# Side-chain swaps in a minibinder against PTS subunit IIB

The target is the bacterial PTS mannose/fructose/sorbose transporter subunit IIB.

Target sequence: MPILLARIDDRLIHGQVVVGWAQSLKADHIVVINDDVVKNEMQKFLFRMATPNDIKLSVLSVVETADKINKREFDDDCTILLARTPADFYRLISAGGKLGEINIGGMHFAESKVQLFDAIFVDAEDVAMLEKLAEMGVLLEVRMVPTDSKKNVIKAINEKFHKRQV

Starting binder: MKNLKLSKKQKELVAKFLDENPEKLKEYGIISKNDPDEFMREALAKNSREELKRYFKKYSKEMGEMLDEVLKELDENQ

Computed backbone of the complex, before any changes:
């Protein structure tokens, strides 16, 4: 079941970042998990244009992705899963799509969000979903690019929002 | 053959599309370099004809008709 990476990136496919991950991991399949993008032909077209020809692109709903994971439909591919938010992966796992580790690569600024790392901004919902994923036993690590050191997002959340712990 | 060359009218339609979406094209890292011929060449290489027809027709009537012309010309100029 070679899902090589499950990544939160709120821009999904952008610039060279996802291509760099695909090259580093030798991925041949990128799956964009988003219930809105599946219905958006312009967005799908632009994502295909941004993806190298030798990498397969699929755009799937959360439920479709969970079903394919359960049916082992990614076993013959070297797959990267992308979703915009922690909630997307929480829904994926709640629908039966088992994952053990999630990379957090980009959660960009908005006025209502608090900064945890350079490219990681969170609101209350993001925090709740990340904490629920951790409670489910999912390992959560922050890296923008493959060569970065892994950082602990749950520790950062605790320090920023739950400061009474020693 | 494989040297796609758009007519002047076809180039103008593609250029208008590129001008209407400049920030998204840059953000996604699309490397067509604002060249209508190169953009269409990459679009045809990266997508099925069925996918392109769906997208272009939904974007505008003119873009859908332009794609139909391009595909017909490619098939006739083999």
């Amino acid at each position: 079941m070679p899902i090589l990476l499950a990544r939160i990136d709120d821009r999904l496919i952008h610039g060279q970042v996802v291509v760099g991950w695909a090259q580093s991991l030798k991925a041949d399949h990128i799956v964009v998990i988003n219930d809105d993008v599946v219905k958006n032909e312009m967005q799908k077209f632009l994502f295909r244009m941004a993806t190298p020809n030798d990498i397969k692109l699929s755009v799937l709903s959360v439920v479709e992705t969970a079903d394919k994971i359960n049916k082992r439909e990614f076993d013959d591919d070297c797959t990267i899963l992308l979703a915009r938010t922690p909630a997307d992966f929480y829904r994926l796992i709640s629908a039966g799509g088992k994952l053990g580790e999630i990379n957090i690569g980009g959660m960009h600024f908005a006025e209502s969000k608090v900064q945890l790392f350079d490219a990681i901004f969170v609101d209350a919902e993001d925090v709740a979903m990340l904490e629920k994923l951790a409670e489910m036993g999912v390992l959560l690590e922050v890296r923008m690019v493959p060569t970065d050191s892994k950082k602990n997002v749950i520790k950062a959340i605790n320090e920023k929002f739950h400061k009474r712990q020693v | 053959m494989k040297n796609l060359k758009l007519s002047k009218k076809q180039k103008e339609l593609v250029a208008k599309f590129l001008d209407e979406n400049p920030e998204k094209l840059k953000e996604y890292g699309i490397i067509s370099k604002n060249d209508p011929d190169e953009f269409m060449r990459e679009a045809l290489a990266k997508n099925s004809r069925e996918e392109l027809k769906r997208y272009f027709k939904k974007y505008s009537k003119e873009m859908g008709e332009m794609l139909d012309e391009v595909l017909k010309e490619l098939d006739e100029n083999q």

All structures and outcomes here are model predictions, untested by experiment.

## N21I and Y55A

Problem. The binder's loop residue Asn21 has no steady target contact, while Tyr55 in helix 3 rests on the target's Glu41 and Phe45. Are N21I and Y55A worth making?

Solution. Probably, yes. A large gain in binding is predicted, and both swaps carry forward. Ile21 grazes target Leu46, Ala55 adds target Met42 to the tyrosine's partners, and contacts form elsewhere with target Arg48 and Met49. A smaller side chain may let helix 3 settle closer, though neither swap is tested alone.

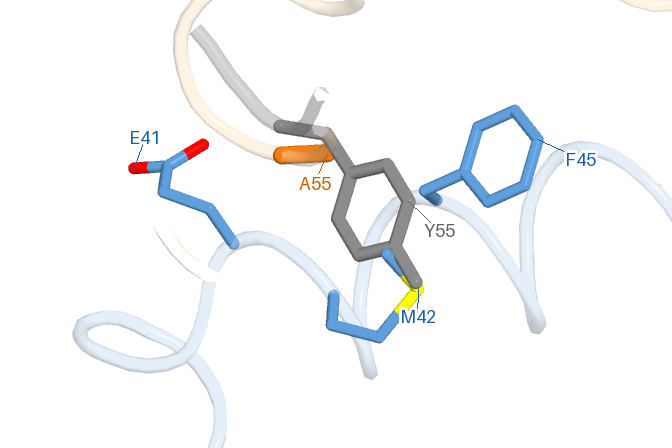
Y55A beside target Glu41, Met42 and Phe45, with the old side chain gray, the new one orange and the target blue. In every panel, a dashed line is a polar contact in that particular model; the discussion ignores those that don't recur across predictions.

## F39L, R54Y and Y59F

Problem. Binder Phe39 in helix 2 touches target Phe45 and Met49. In helix 3, Arg54 forms a salt bridge with target Glu41, and Tyr59 touches target Met42. Is the target bound less tightly after F39L, R54Y and Y59F?

Solution. Yes, far less tightly by prediction, with no reliable bound arrangement. Losing the salt bridge and an aromatic contact could both contribute.

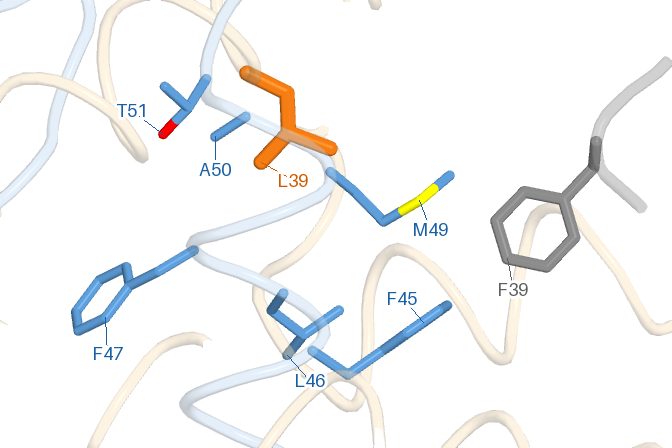
F39L overlaid on the earlier pose, near target Phe45 and Met49.

## P22A

Problem. Pro22, in a binder loop, makes no lasting target contact. Does the P22A mutant lose or gain affinity relative to the best design so far?

Solution. It loses much of its predicted affinity and cannot be placed confidently. Contacts do not explain this; proline's rigidity may shape the loop.

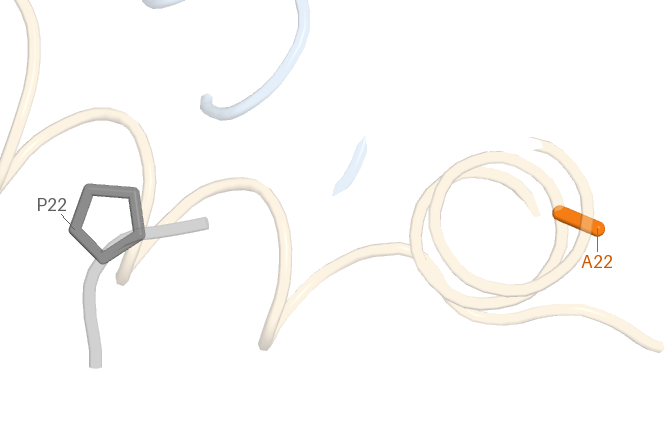
P22A overlaid on the earlier pose, with no target residue close enough to draw.

## A43G

Problem. Ala43 in binder helix 2 sits against target Phe45 and Met49. Is A43G a gain, a loss or a wash?

Solution. A large predicted loss, leaving the binding mode uncertain. Glycine removes a packing methyl group and probably loosens the helix too.

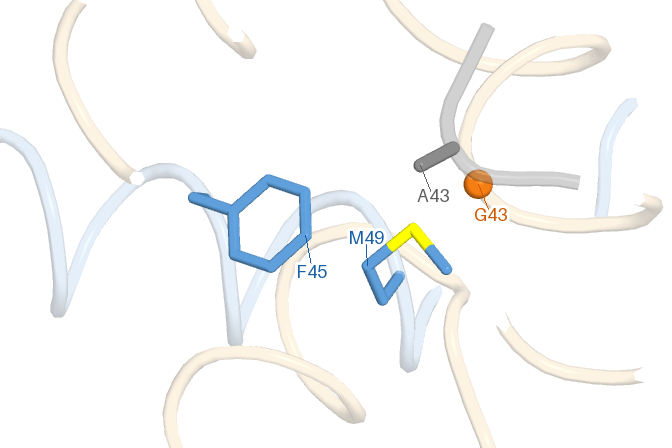
A43G overlaid on the earlier pose, beside target Phe45 and Met49.

## A55R and F56M

Problem. In binder helix 3, Ala55 touches target Glu41, Met42 and Phe45, and Phe56 also meets that phenylalanine. Do A55R and F56M improve or worsen binding?

Solution. They worsen predicted binding sharply, and no dependable complex emerges. Arginine may be too bulky here, while methionine gives up ring-to-ring packing.

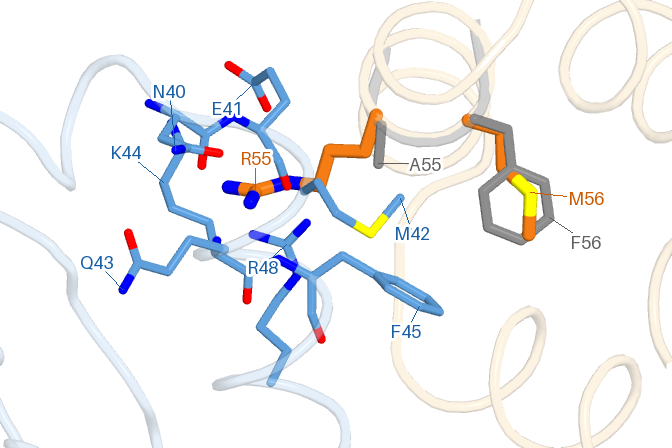
A55R and F56M overlaid on the earlier pose, near target Glu41, Met42 and Phe45.

## E27I, N47A and A55R

Problem. In the binder's loops, Glu27 pairs with target Arg11, while Asn47 touches target Phe45 and hydrogen-bonds to target Arg48. Ala55 lies against target Glu41, Met42 and Phe45. Do E27I, N47A and A55R reduce affinity?

Solution. Yes, modelled affinity drops steeply, with no trustworthy placement. Lost polar partners or crowding at position 55 could be responsible.

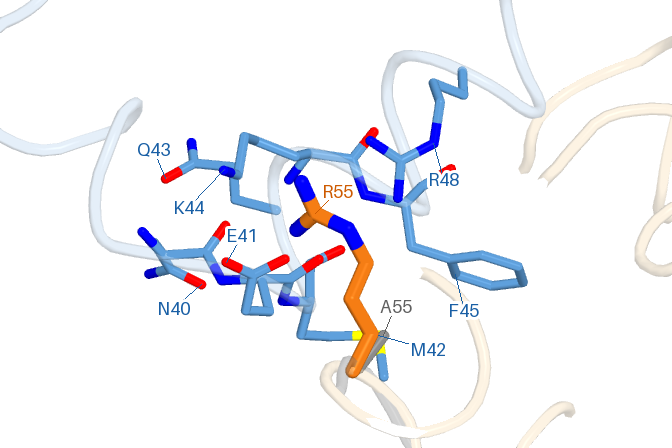
A55R overlaid on the earlier pose, near target Glu41, Met42 and Phe45.

## I30V and A55G

Problem. The binder's loop residue Ile30 touches target Leu46, Met49 and Ala50, and Ala55 meets target Glu41, Met42 and Phe45. Are I30V and A55G worthwhile?

Solution. Probably not; binding is predicted to fall greatly, and the pose is unresolved. Each swap removes a carbon, plausibly leaving gaps in hydrophobic packing.

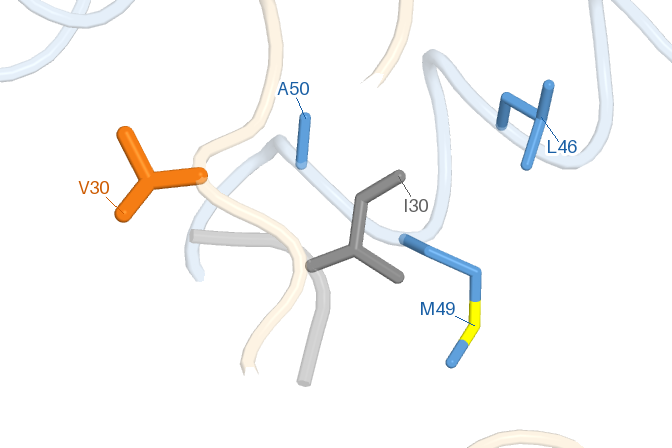
I30V overlaid on the earlier pose, beside target Leu46, Met49 and Ala50.

## F17M

Problem. Phe17 in binder helix 1 leans on target Met42 and Phe45. Is the target held less tightly after F17M?

Solution. Yes, weaker binding is predicted. Met17 only brushes target Met42, suggesting that a flexible chain covers this patch less well than a broad ring.

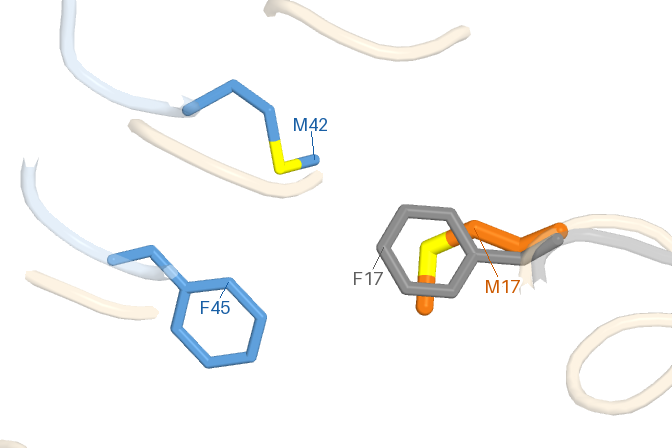
F17M beside target Met42 and Phe45.

## L13V

Problem. Leu13 in binder helix 1 has no persistent target contact. Does the L13V mutant lose or gain affinity?

Solution. It gains predicted affinity and becomes the best design so far. Val13 also lacks steady contact, and binder Phe17 stops touching target Phe45, so the contacts do not explain the gain.

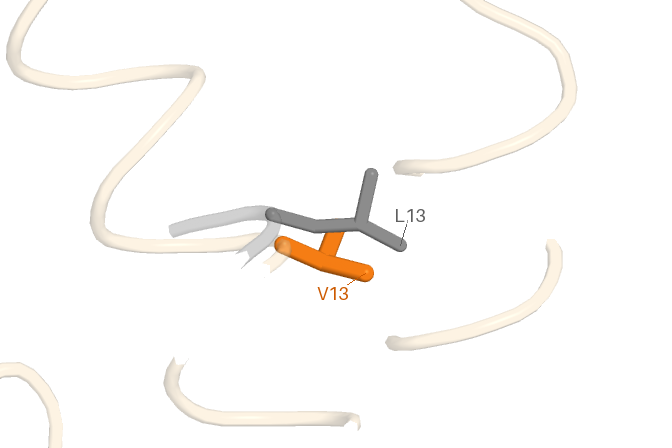
L13V, with no target residue close enough to draw.

## F17L, A43L and K46R

Problem. Binder Phe17 touches target Met42, and Ala43 meets target Phe45 and Met49. Lys46 in helix 2 hydrogen-bonds to the target backbone at Met49 and Thr51. Are F17L, A43L and K46R a gain, a loss or a wash?

Solution. A heavy predicted loss, without a convincing bound structure. Leucine may overfill position 43, though either other swap could matter.

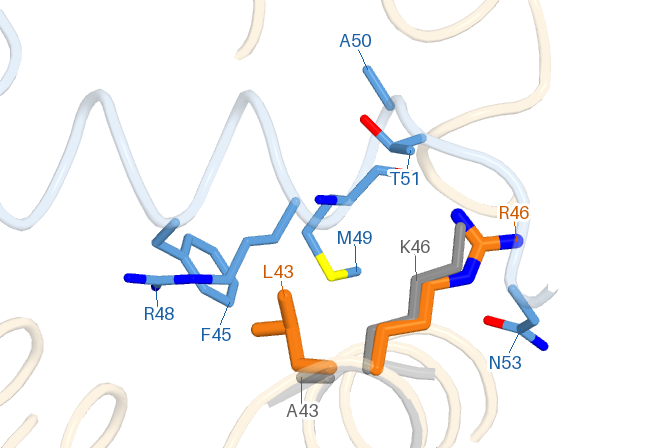
K46R and A43L overlaid on the earlier pose, near target Phe45, Met49 and Thr51.

## E42V and Y59A

Problem. Glu42 in binder helix 2 touches target Met49, and binder Tyr59 touches target Met42. Do E42V and Y59A improve or worsen binding?

Solution. They worsen computed binding. Val42 keeps its contact, but Ala59 scarcely reaches target Met42, so the missing ring is a plausible, unproven cause.

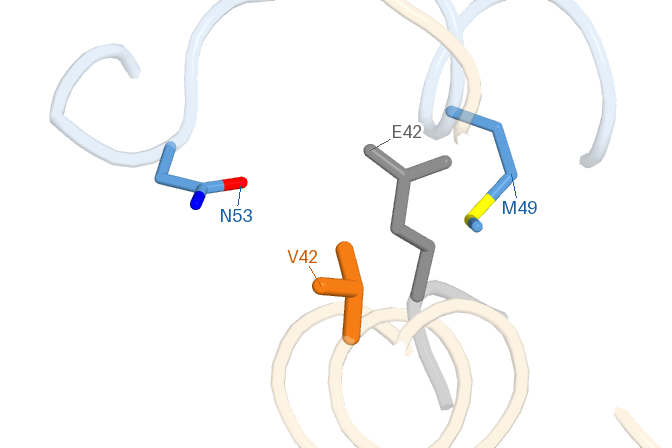
E42V beside target Met49 and Asn53.

## Y28F and N47M

Problem. The binder's loop residue Tyr28 hydrogen-bonds to target Gln43 and touches target Phe47. Binder Asn47 touches target Phe45 and hydrogen-bonds to target Arg48. Do Y28F and N47M reduce affinity?

Solution. Yes, a large reduction is predicted. Phe28 meets target Ile13, His14, Phe47 and Ala50, and Met47 retains the asparagine's packing. However, both hydrogen bonds vanish, as does binder Glu51's salt bridge to target Arg48. Extra packing apparently cannot replace these polar links.

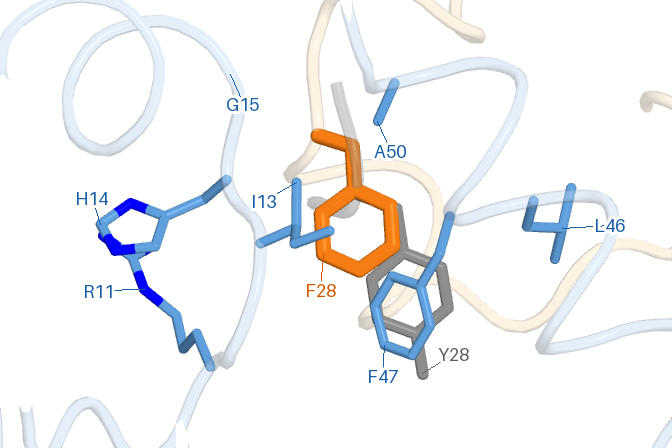
Y28F near target Ile13, His14, Phe47 and Ala50.

## A43I and K46N

Problem. Binder Ala43 nestles against target Phe45 and Met49, while Lys46 bonds to the target backbone and touches target Asn53. Are A43I and K46N worth making?

Solution. Probably not; far weaker binding is expected. The binder shifts, neither new residue holds a contact, and binder Phe39 leaves target Phe45 and Met49. Isoleucine may push helix 2 away, and asparagine may lack lysine's reach.

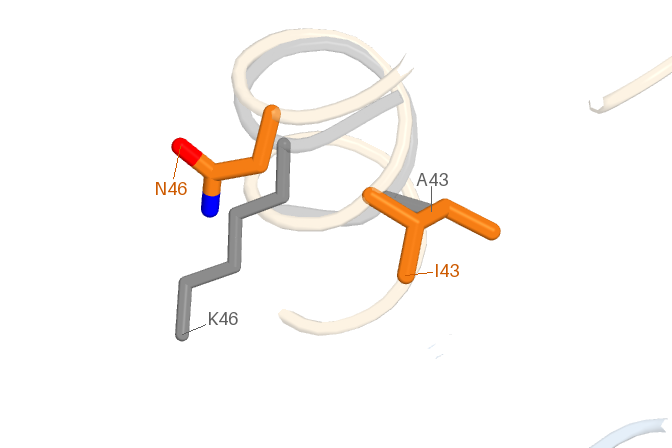
K46N and A43I, with the old binder overlaid on the new pose and no target residue close enough to draw.

## A15G, K24E and K58S

Problem. The binder's Ala15 (helix 1), Lys24 (loop) and Lys58 (helix 3) all lack steady target contacts. Is the target bound less tightly after A15G, K24E and K58S?

Solution. No, tighter binding is predicted, and all three carry forward. Gly15 makes no steady contact, Glu24 meets target His14, and Ser58 skims target Glu41 and Met42. Binder Phe17 gains target Phe45 and Leu46, and Tyr28 trades target Phe47 for His14. Glutamate may suit a target loop bearing Arg11 and His14 better than lysine does, but no swap is isolated.

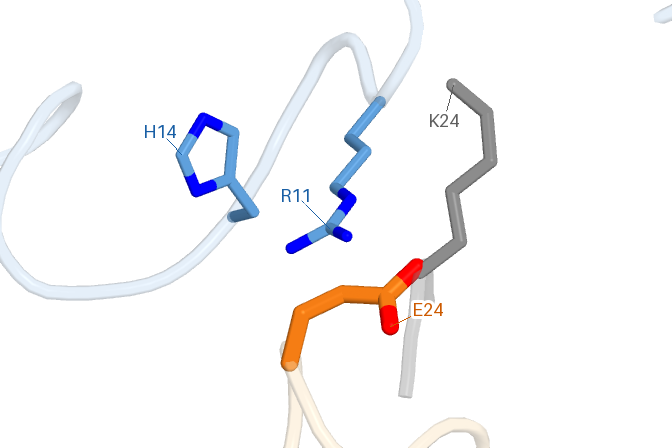
K24E near target Arg11 and His14, with the old binder overlaid on the new pose.

## E24L, N34G and A55G

Problem. Binder Glu24 touches target His14, loop residue Asn34 has no steady contact, and Ala55 meets target Glu41, Met42 and Phe45. Does the mutant with E24L, N34G and A55G lose or gain affinity?

Solution. It loses a great deal of predicted affinity. Leu24 turns to target Leu46, Gly34 stays unengaged, and Gly55 only grazes target Glu41 and Met42. Thinner packing on target Phe45 and the lost His14 contacts may both count.

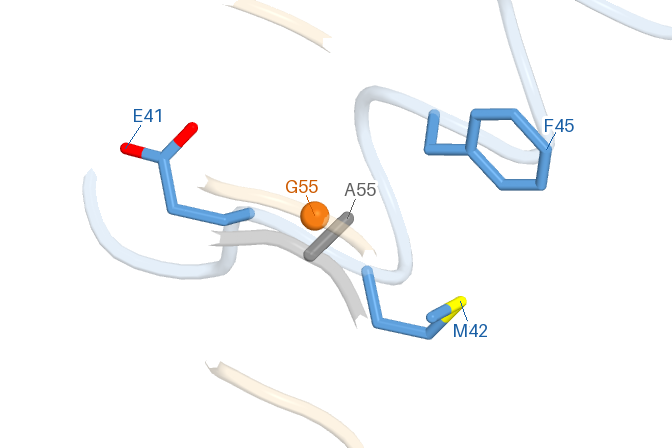
A55G beside target Glu41, Met42 and Phe45.

## E24L and A55Y

Problem. Binder Glu24 rests on target His14, and Ala55 on target Glu41, Met42 and Phe45. Do E24L and A55Y improve or worsen binding?

Solution. They greatly worsen modelled binding. Leu24 again moves to target Leu46, and Tyr55 misses target Met42. This fits a preference for alanine at 55, although E24L could explain both this result and the previous one.

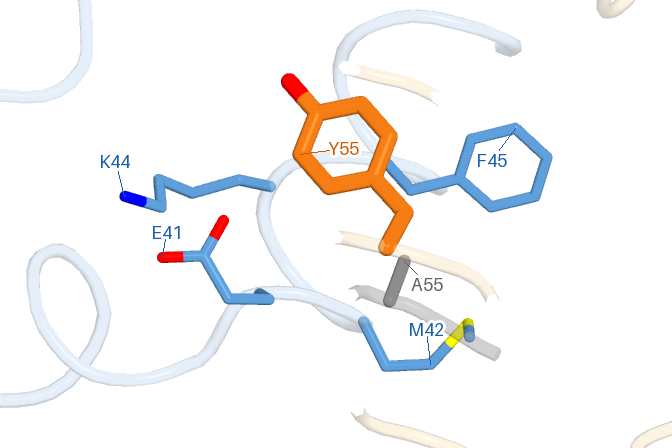
A55Y beside target Glu41, Met42, Lys44 and Phe45.

## What this target wants

The best design overall carries L13V, A15G, N21I, K24E, Y55A and K58S. It is predicted to bind far better than the start, with a confidently modelled interface.

Final binder: MKNLKLSKKQKEVVGKFLDEIPEELKEYGIISKNDPDEFMREALAKNSREELKRAFKSYSKEMGEMLDEVLKELDENQ

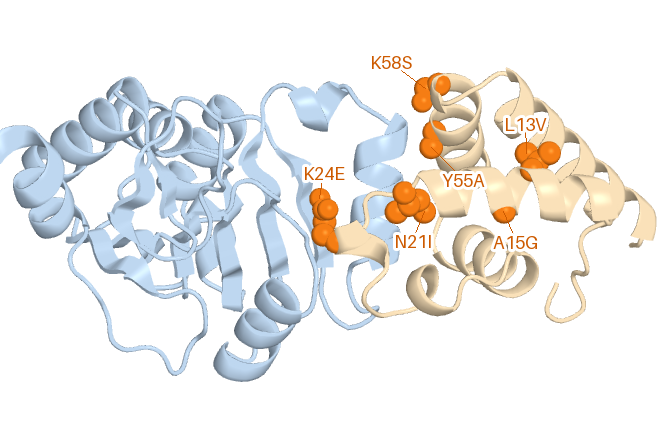
The final complex, with the target pale blue, the binder pale orange and changed side chains as orange spheres.

The predictions favor close hydrophobic packing on the target's helical Met42, Phe45, Leu46 and Met49. The binder supplies aromatic rings at 17, 39, 56 and 59, aliphatic chains at 21 and 52, and alanines at 43 and 55. Single swaps support Phe17 and Ala43, as well as Pro22 outside the interface; the other preferences rest on combined swaps or contacts alone.

Around that core, the predictions favor polar partners. Binder Arg54 pairs with target Glu41, and Lys46 reaches target Asn53 and the backbone of Arg48 and Thr51. Binder Tyr28 hydrogen-bonds to the backbone of target Ala50 and joins Glu24 against target His14.

They disfavor glycine or bulky side chains at binder positions 43 and 55, trimming the other aromatic residues of the core, and trading polar partners for purely hydrophobic ones.